# Tuning a minibinder against a CheW-like protein

The target was a CheW-like domain-containing protein from Pseudomonadota.

Target sequence: MSAASAIVGSVVSGWIACTFDDITLLIPMEDAGARVDADELVPSAQRLELGMLRWQDELWPAYRLDRELAPVEWQTSPTTVVLPVYANGQARGIVCDQIRSLDHPVAVSLYPIPGCLRERPSPVIALGLYATLRVGLVVRSDSLIRHLDATLGDSAR

Starting minibinder sequence: DFKELYEEKIKEADKEIKKSGKDPDEVIKILKKALKPIAEKEDSEAKQKIFQQIVKALIFLIR

The two are predicted to dock like this:
């Protein structure tokens, strides 16, 4: 069992780096799907949803996130791509400006975050050093989905 | 080596943060102060760049 698998709480064979603006999320490869072009999404009436992903005979929302990992209104383009993220039988799409596959669990070196940050309601569980000189935010997929739901619950009102 | 020293300094910073108020700017000051010796020990330009990115990521998480 790798150190990454112990920290994530499940098998991690690699990572997907999803970059938007100056933020990179590091997501276990097992929890991500193949990229989807935005024009392949099912249309949605909700302003914050770029569209819907088809997965397991259900439709799941896709979002662009701001620097606080909150969904924001985004005008899609023909080059907009979405990374599917899965947990607990659910899916969410995340708009990425860049996607990079890291095919080995030790491709990301995990650095602990301060205890005060671990006590906050945040999907981020560690910092990840990868590709020699890059730092990303390591997230649990289930925590990311719960974070999105909590954030939208507040803003939907 | 680098990672071990980082973990040591984060533990020291956590103790200082517990004694302080929870103001984000003060937490950032404590973390920068705790991590500064790592930057001063590292002569490598590459490791300095990693240090800067770690500090940037921590500031992002705090604010």
């Amino acid at each position: 069992m790798s150190a990454a698998s112990a920290i994530v709480g499940s098998v991690v064979s690699g990572w997907i780096a999803c970059t938007f603006d100056d933020i990179t999320l590091l997501i276990p490869m097992e929890d991500a799907g193949a990229r989807v072009d935005a024009d392949e999404l099912v249309p949605s009436a909700q302003r914050l949803e770029l569209g819907m992903l088809r997965w397991q005979d259900e439709l799941w929302p896709a979002y662009r996130l701001d620097r606080e990992l909150a969904p924001v209104e985004w005008q899609t383009s023909p080059t907009t791509v979405v990374l599917p993220v899965y947990a607990n039988g659910q899916a969410r799409g995340i708009v990425c400006d860049q996607i990079r596959s890291l095919d080995h669990p030790v491709a990301v070196s995990l650095y602990p975050i301060p205890g005060c940050l671990r006590e906050r309601p945040s999907p981020v569980i560690a910092l990840g050093l990868y590709a020699t000189l890059r730092v990303g935010l390591v997230v649990r997929s289930d925590s990311l989905i719960r974070h999105l739901d909590a954030t939208l619950g507040d803003s939907a009102r | 080596d680098f990672k071990e020293l980082y973990e040591e300094k984060i533990k020291e910073a956590d103790k200082e943060i517990k004694k302080s108020g929870k103001d984000p700017d003060e937490v950032i000051k404590i973390l920068k102060k705790a991590l500064k010796p790592i930057a001063e020990k590292e002569d490598s330009e590459a490791k300095q760049k990693i240090f800067q990115q770690i500090v940037k990521a921590l500031i992002f998480l705090i604010r």

All structures and outcomes here are computed predictions about the interface, and none was checked by experiment.

## Trial 1: Phe2Asn, Tyr6Thr and Ala46Val

Phe2Asn and Tyr6Thr in the binder's first helix, together with Ala46Val in its third, were strongly disfavored by the calculation. In the starting design, Phe2 and Tyr6 lay against the target's Tyr111, Tyr6 also touched target Pro112 and hydrogen-bonded to its backbone, and Ala46 met target Leu133.

The mutant could not be placed reliably on the target. Trading aromatic rings for small polar groups probably removed useful packing, although the three mutations were not separated. The starting design remained the reference, meaning the best design so far and the basis for the next trial.

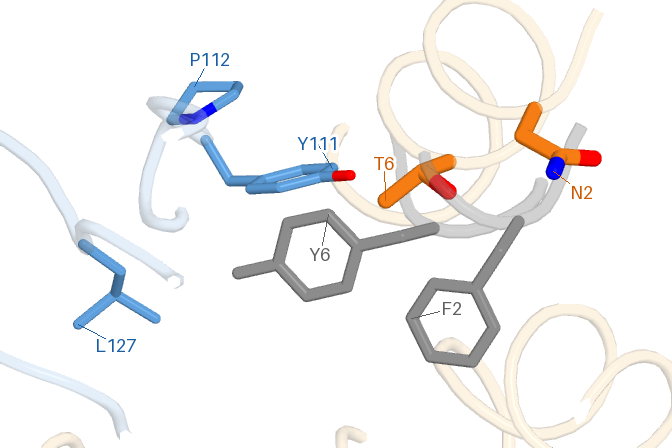
Tyr6Thr and Phe2Asn near target Tyr111, Pro112 and Leu127, with old side chains in gray, new ones in orange and target residues in blue. The close-ups each come from a single predicted structure, whose polar contacts are dashed; the text goes by what most predictions agree on, which may be fewer bonds.

## Trial 2: Glu7Asp

Glu7Asp, in helix 1, had a large negative predicted effect and was dropped. Both side chains touched the target's Pro112. Elsewhere, binder Asp14 gained a hydrogen bond to the backbone of target Cys116, while binder Leu61 lost contact with target Leu117. These shifts do not explain so large a penalty. Aspartate keeps the charge but is shorter and a poorer helix former, which may have mattered.

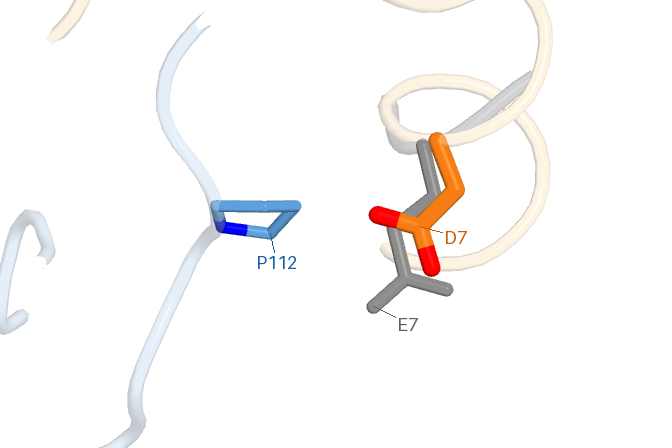
Glu7Asp beside the target's Pro112.

## Trial 3: Leu58Val

Leu58Val, in helix 3, was expected to reduce affinity sharply, so leucine stayed. Leu58 had spanned the target's Pro114 and Leu127, whereas valine reached only the proline. Both side chains are hydrophobic, but valine is a carbon shorter and branches next to the backbone, so it probably left this nonpolar patch underfilled.

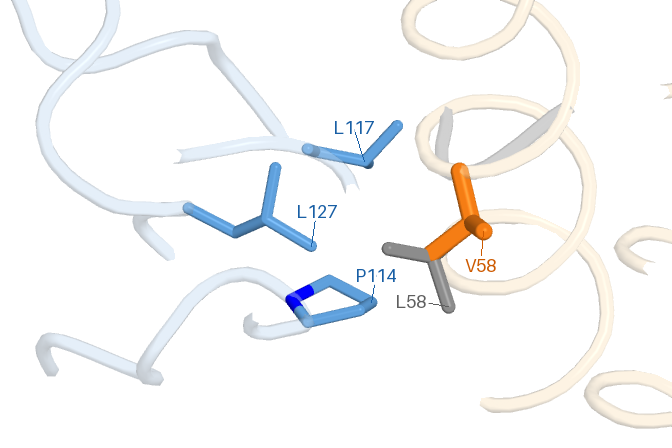
Leu58Val with target Pro114, Leu117 and Leu127.

## Trial 4: Phe60Ile

The calculation was essentially indifferent to Phe60Ile in helix 3, and the reference stood. The phenylalanine ring had contacted the target's Ile23, Arg67 and Leu137. Isoleucine kept only Ile23, while binder Asp14 gained a hydrogen bond to the backbone of target Cys116. The ring's wider reach was apparently dispensable.

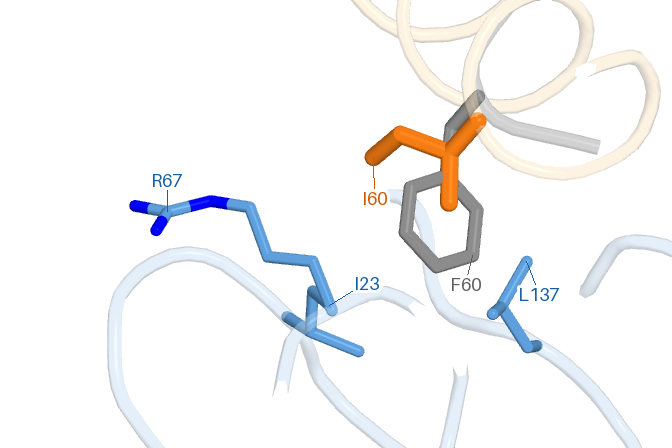
Phe60Ile among target Ile23, Arg67 and Leu137.

## Trial 5: Leu31Ile

Leu31Ile, in helix 2, left the prediction about the same and was not kept. Leucine had rested against the target's Pro114, which isoleucine only grazed. Binder Asp14 gained contacts with target Gly115 and Cys116, and binder Leu61 lost target Leu117. Either these changes balanced out, or close packing from position 31 counted for little.

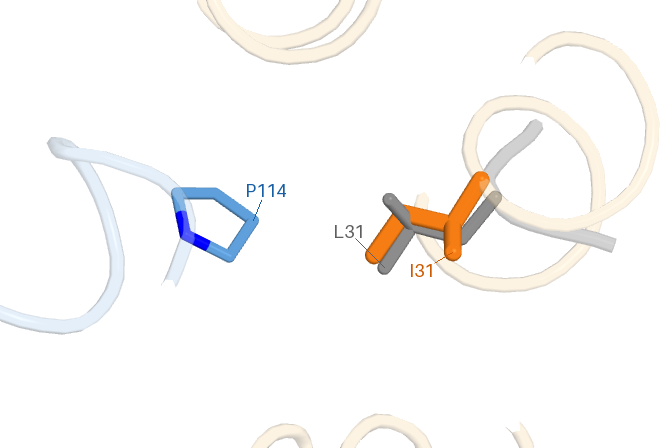
Leu31Ile next to target Pro114.

## Trial 6: Glu7Ile, Ser20Lys and Ile28Leu

Combining Glu7Ile and Ser20Lys in helix 1 with Ile28Leu in helix 2 had a neutral predicted effect, and none was retained. Isoleucine at position 7 preserved the contact with target Pro112, while binder positions 20 and 28 had no lasting contact with the target before or after. Packing elsewhere showed both gains and losses. The result suggests that position 7 did not need a negative charge, since a hydrocarbon side chain could also lie against the proline.

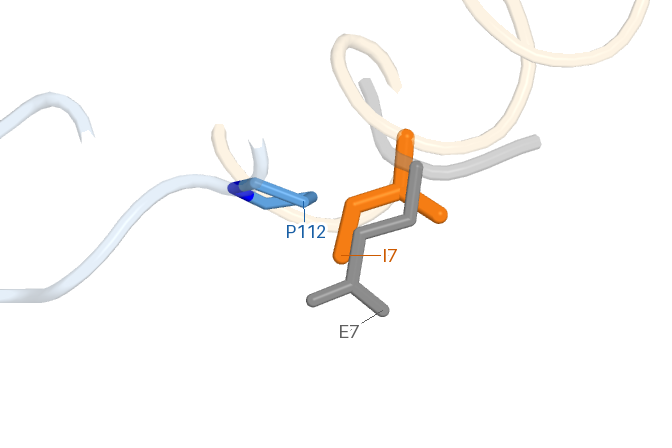
Glu7Ile alongside target Pro112.

## Trial 7: Phe2Gln, Glu7Arg and Leu61Asn

Phe2Gln and Glu7Arg in helix 1, made with Leu61Asn in helix 3, were heavily disfavored by the calculation and discarded. In the reference, Phe2 touched target Tyr111, Glu7 touched target Pro112, and Leu61 nestled among target Leu117, Val124 and Leu137.

No dependable binding arrangement emerged for the mutant. Placing a polar amide in that hydrophobic cluster is a plausible cause, as it would shed water with few hydrogen bonds in return, but the helix 1 mutations may have shared the blame.

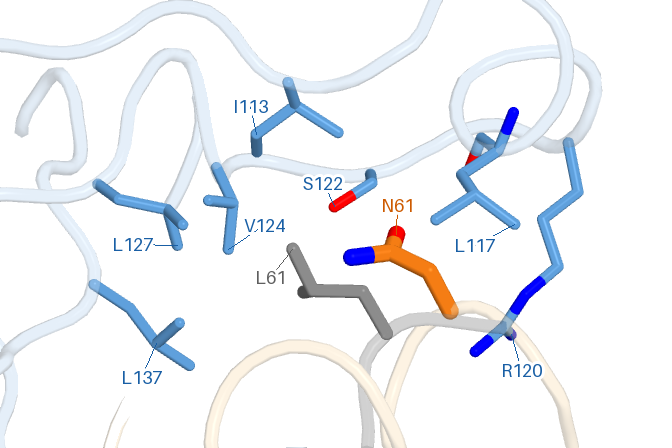
Leu61Asn with nearby target residues, including Leu117, Val124 and Leu137.

## Trial 8: Val27Ile

With Val27Ile in helix 2, predicted affinity hardly moved, and valine remained. The added methyl group turned a glancing contact with the target's Cys116 into firmer packing. That small patch of extra contact seemingly offered too little to matter.

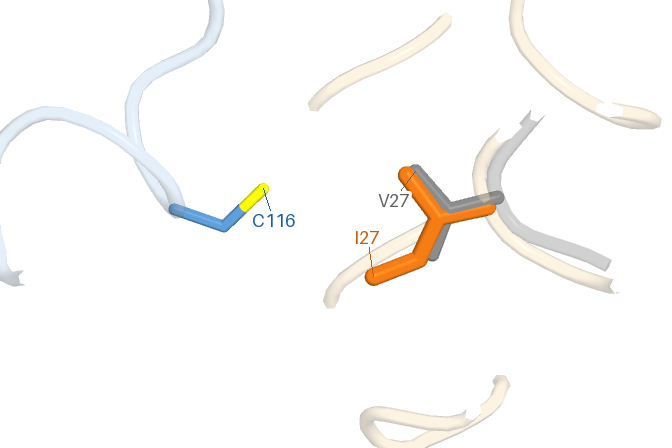
Val27Ile near target Cys116.

## Trial 9: Ile17Pro, Val27Ile and Lys56Phe

Ile17Pro, Val27Ile and Lys56Phe, one in each helix, had a negative predicted effect and were set aside. Binder Ile17 had leaned on target Cys116, and Lys56 had formed a salt bridge with target Asp22. Neither replacement stayed in touch with the target.

The fit also shifted: binder Ile27 now met target Pro114, binder Asp14 and Leu31 lost it, and binder Pro24 reached target Cys116 and Leu117. Proline lacks the backbone NH that a helix uses for hydrogen bonding, and phenylalanine cannot form a salt bridge, so either mutation could have contributed.

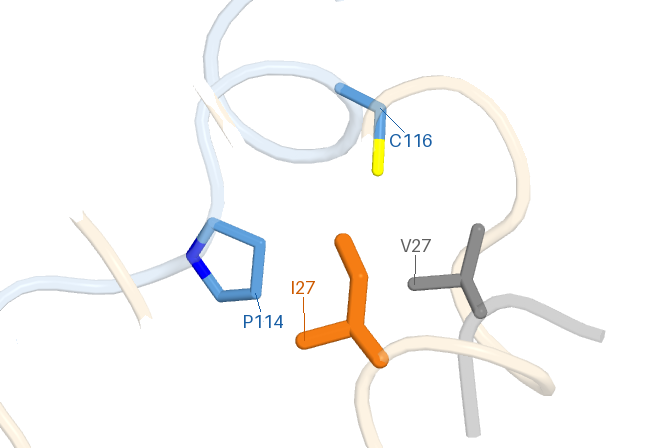
Val27Ile with target Pro114 and Cys116, the old binder superimposed on the new pose.

## Trial 10: Leu58Phe, Phe60Val and Leu61Phe

The helix 3 mutations Leu58Phe, Phe60Val and Leu61Phe were together expected to reduce affinity, leaving the reference unchanged. Phe58 kept target Pro114 but exchanged Leu127 for Leu117, and Val60 retained only target Ile23. Phe61 gained target Ile113 while losing Leu137 and the backbone hydrogen bond to Arg120. All three positions remained hydrophobic, which points to shape as the problem: rigid rings may have fitted less well than the leucines.

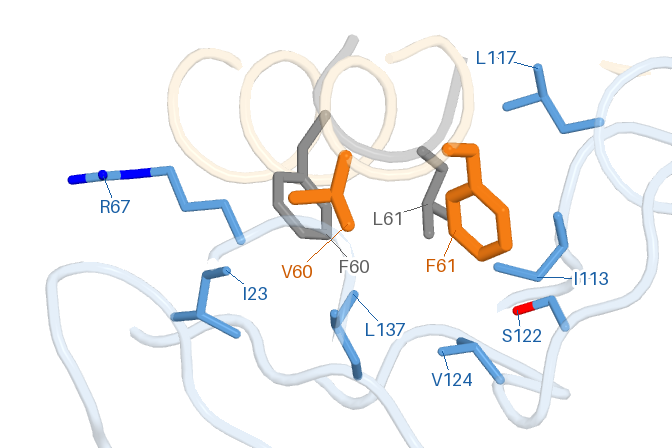
Leu61Phe and Phe60Val with target residues including Ile23, Ile113, Leu117, Val124 and Leu137.

## Trial 11: Ala57Asn

Ala57Asn, in helix 3, was favored by the calculation, and this design became the reference. Alanine had touched the target's Leu127, whereas asparagine lay against Val135 and Leu137 on a target strand. Nearby, binder Phe60 gave up target Leu137 and picked up Asp22.

The larger side chain probably filled the space beside the strand better than a methyl group could. Although asparagine is polar, no new hydrogen bond to the target appeared, so the modelled gain seems to have come from fit.

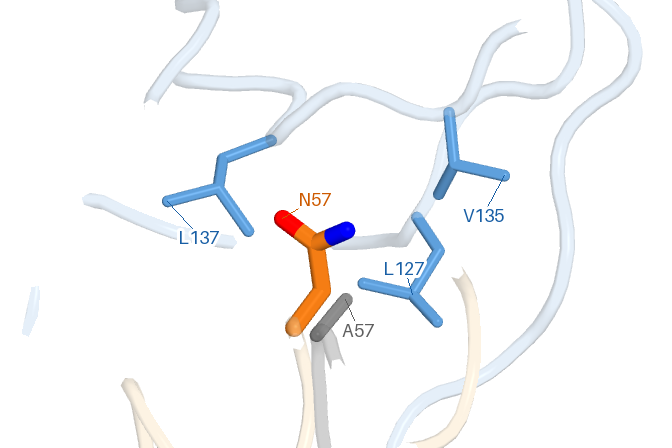
Ala57Asn with target Leu127, Val135 and Leu137.

## Trial 12: Val27Ile

Repeated on the design carrying Asn57, Val27Ile made no appreciable predicted difference and was not adopted. Isoleucine again firmed up the contact between helix 2 and target Cys116, while binder Phe60 lost its contact with target Asp22. Closer packing at the cysteine had now brought no benefit in either background.

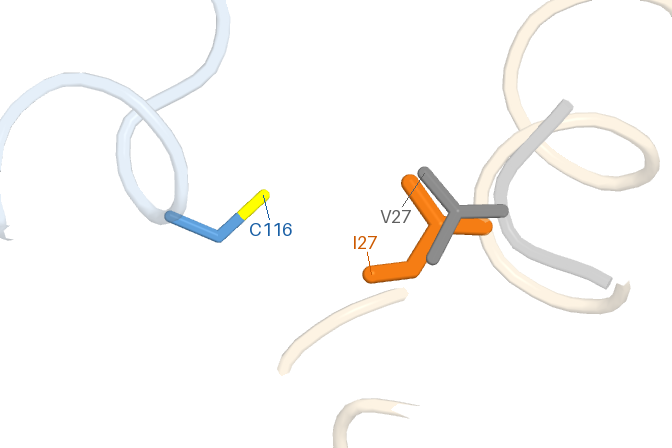
Val27Ile beside target Cys116.

## Trial 13: Tyr6Trp

For Tyr6Trp in helix 1, the predicted effect was strongly negative, and tyrosine was retained. Tryptophan preserved the contacts with target Tyr111 and Pro112, including the hydrogen bond to the proline's backbone, and even reached Leu127.

In helix 3, however, Ile50 lost target Leu129, Asn57 lost target Val135 and Phe60 lost target Asp22, although Ala46 and Ile54 gained contacts. The bulkier ring may have disturbed how that helix sat, but the contacts alone do not account for the size of the drop.

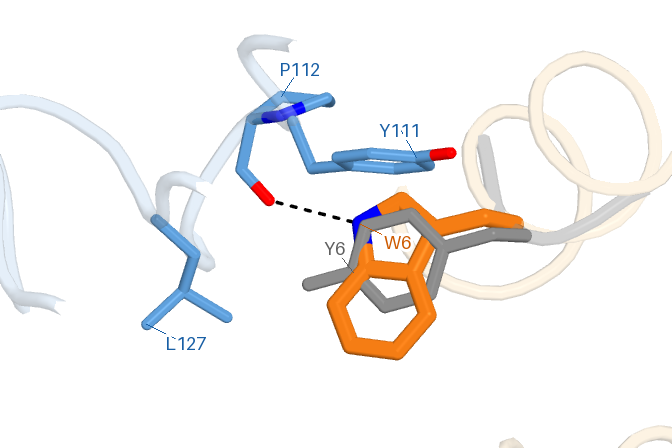
Tyr6Trp with target Tyr111, Pro112 and Leu127.

## Trial 14: Lys3Leu, Asp14Asn and Gln53Phe

Lys3Leu and Asp14Asn in helix 1, plus Gln53Phe in helix 3, were expected to reduce affinity greatly and went no further. Each original residue had hydrogen-bonded to the target's backbone: Lys3 at Leu110, Asp14 at Gly115, and Gln53 at Leu133 and Val135.

The prediction failed to settle on a convincing complex. Leucine and phenylalanine side chains cannot make such bonds, and asparagine lacks aspartate's charge. Lost polar anchoring is therefore a reasonable inference, though no single mutation could be held responsible.

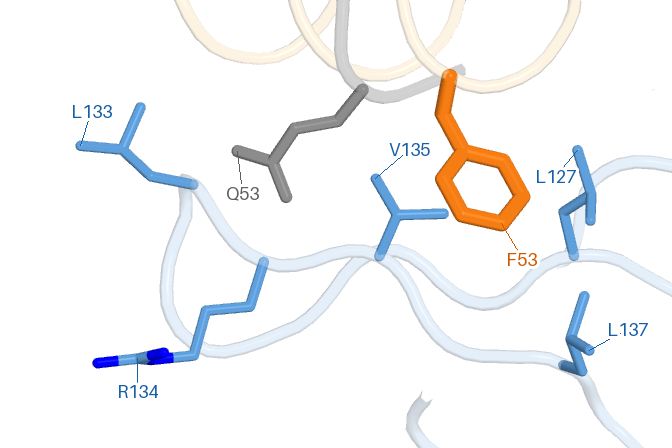
Gln53Phe near target Leu133, Arg134, Val135 and their neighbors.

## Trial 15: Ile50Leu, Ile54Val and Leu61Met

Ile50Leu, Ile54Val and Leu61Met, all in helix 3, were disfavored by the calculation and not carried forward. Leu50 maintained the contacts with target Leu129 and Leu133. Ile54 had sat against target Leu127 and Leu129, but valine merely brushed Leu127 and Val135. Met61 kept leucine's contacts and added target Ile113 and Leu127.

Looser packing at position 54 was the most visible loss, though holding a flexible methionine in place may also have had a cost.

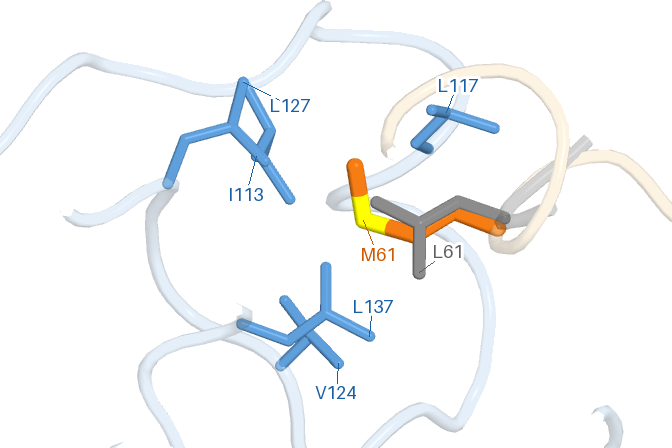
Leu61Met among target Ile113, Leu117, Val124, Leu127 and Leu137.

## Trial 16: Ile10Lys, Lys22Arg and Leu61Met

Ile10Lys in helix 1, Lys22Arg in the following loop and Leu61Met in helix 3 produced a large negative predicted effect, so the reference held. Ile10 had given target Pro114 a nonpolar partner. Lysine stretched along target Pro112, Ile113 and Pro114, bringing its positive charge close to target Arg118.

Arg22 preserved a salt bridge with target Glu119, and Met61 kept leucine's contacts while adding target Ile113. Repulsion at position 10 is a likely contributor, but methionine was never tested alone and cannot be cleared.

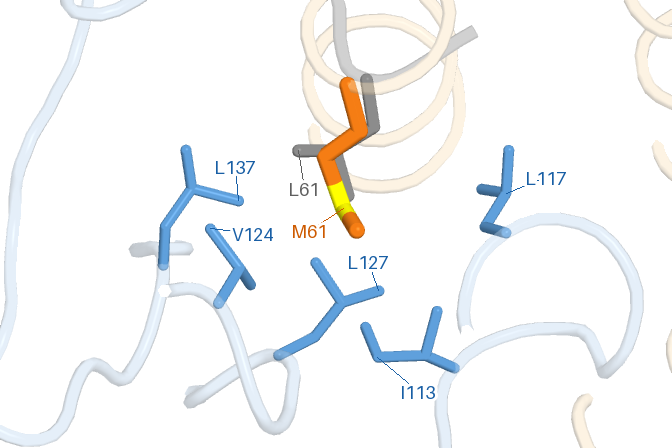
Leu61Met shown with target Ile113, Leu117, Val124, Leu127 and Leu137.

## Trial 17: Phe2Leu, Val27Ile and Phe60Ile

Phe2Leu, Val27Ile and Phe60Ile, one in each helix, were expected to enhance affinity, and all three joined Asn57 in the new reference. Leu2 still met target Tyr111, Ile60 kept target Ile23 but not Asp22, and Ile27 had no persistent target contact.

In helix 1, Ile10 gained target Pro112, while Asp14 added packing against target Gly115 and a hydrogen bond to the Cys116 backbone. In helix 3, Ile54 lost target Leu127 and Leu129, and Leu61 lost target Leu117. These mixed changes offer no clear explanation. Val27Ile and Phe60Ile had each been neutral alone, but Phe2Leu was never isolated, so the credit belongs to the combination.

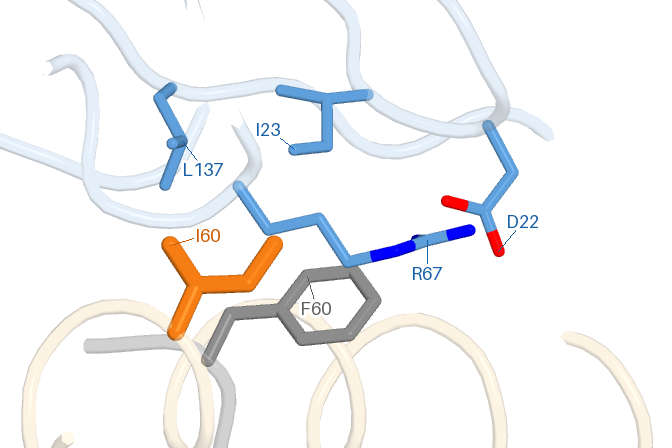
Phe60Ile with target Asp22, Ile23, Arg67 and Leu137.

## Trial 18: Lys49Ile, Phe51Tyr and Arg63Asn

Lys49Ile and Phe51Tyr in helix 3, with Arg63Asn at the binder's C-terminus, were neither favored nor disfavored by the calculation and were left out. Ile49 made a new hydrophobic contact with target Leu133. Position 51 stayed clear of the target, and position 63 only skimmed target Glu68 and Arg120 with either side chain. Once again, added packing brought no net gain.

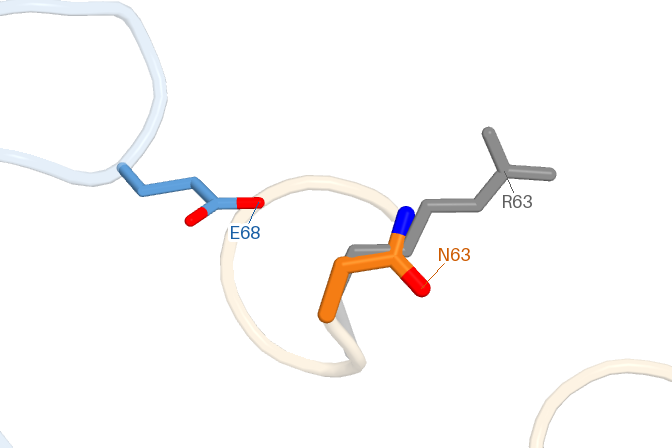
Arg63Asn near target Glu68.

## Trial 19: Arg63Asn

Arg63Asn alone left predicted affinity essentially level, and arginine stayed. The binder's last residue, previously in only faint contact with target Glu68 and Arg120, now formed a backbone hydrogen bond to Arg120. Chain ends tend to be mobile and exposed to water, which may be why that bond added little.

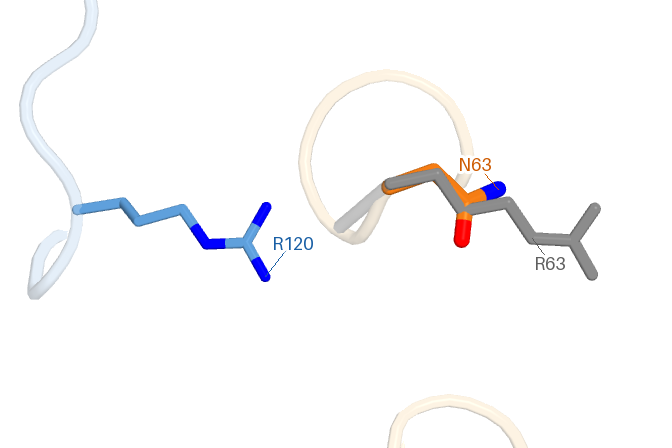
Arg63Asn beside target Arg120.

## The final design

The best design came from trial 17 and carried Phe2Leu, Val27Ile, Ala57Asn and Phe60Ile. The calculation favored it strongly over the starting design and modelled its interface with confidence.

Final sequence: DLKELYEEKIKEADKEIKKSGKDPDEIIKILKKALKPIAEKEDSEAKQKIFQQIVKNLIILIR

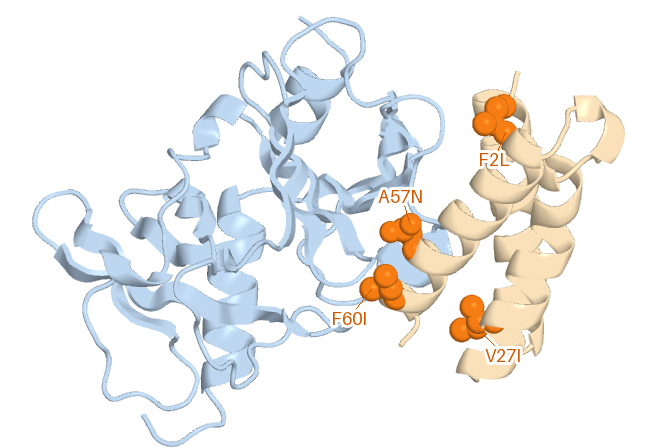
The whole final complex, with the target in pale blue, the binder in pale orange and the side chains that differ from the start as orange spheres.

## What this target wants from a binder

The predictions favor a first helix that follows the target from Leu110 to Cys116. On the binder, that means a hydrophobic residue at position 2, tyrosine at 6, and isoleucines at 10 and 17, with Lys3, Tyr6 and Asp14 hydrogen-bonding to the target's backbone. Apart from Tyr6, these positions were tested only in combinations, so their individual needs are less certain.

In helix 3, the predictions favor a close fit to a largely hydrophobic surface. The clearest preferences are asparagine over alanine at 57, against target Val135 and Leu137, and leucine over valine at 58, spanning target Pro114 and Leu127. Binder Leu61 and Ile62 add nonpolar packing and backbone hydrogen bonds to target Arg120, while isoleucine suffices at 60. Binder Gln53 and Lys56 remain beside target Val135 and Asp22, respectively.

The calculations argue most directly against aspartate at binder position 7, tryptophan at 6 and valine at 58, conservative as those swaps look. The combined trials also caution against polar residues at 2 or 61, positive charge at 10, proline at 17, a shorter side chain at 54, aromatic rings at 58 and 61, and removal of the polar anchors. Extra contacts alone were a poor guide, and the predictions appear to favor side chains whose size and shape let both helices sit well together.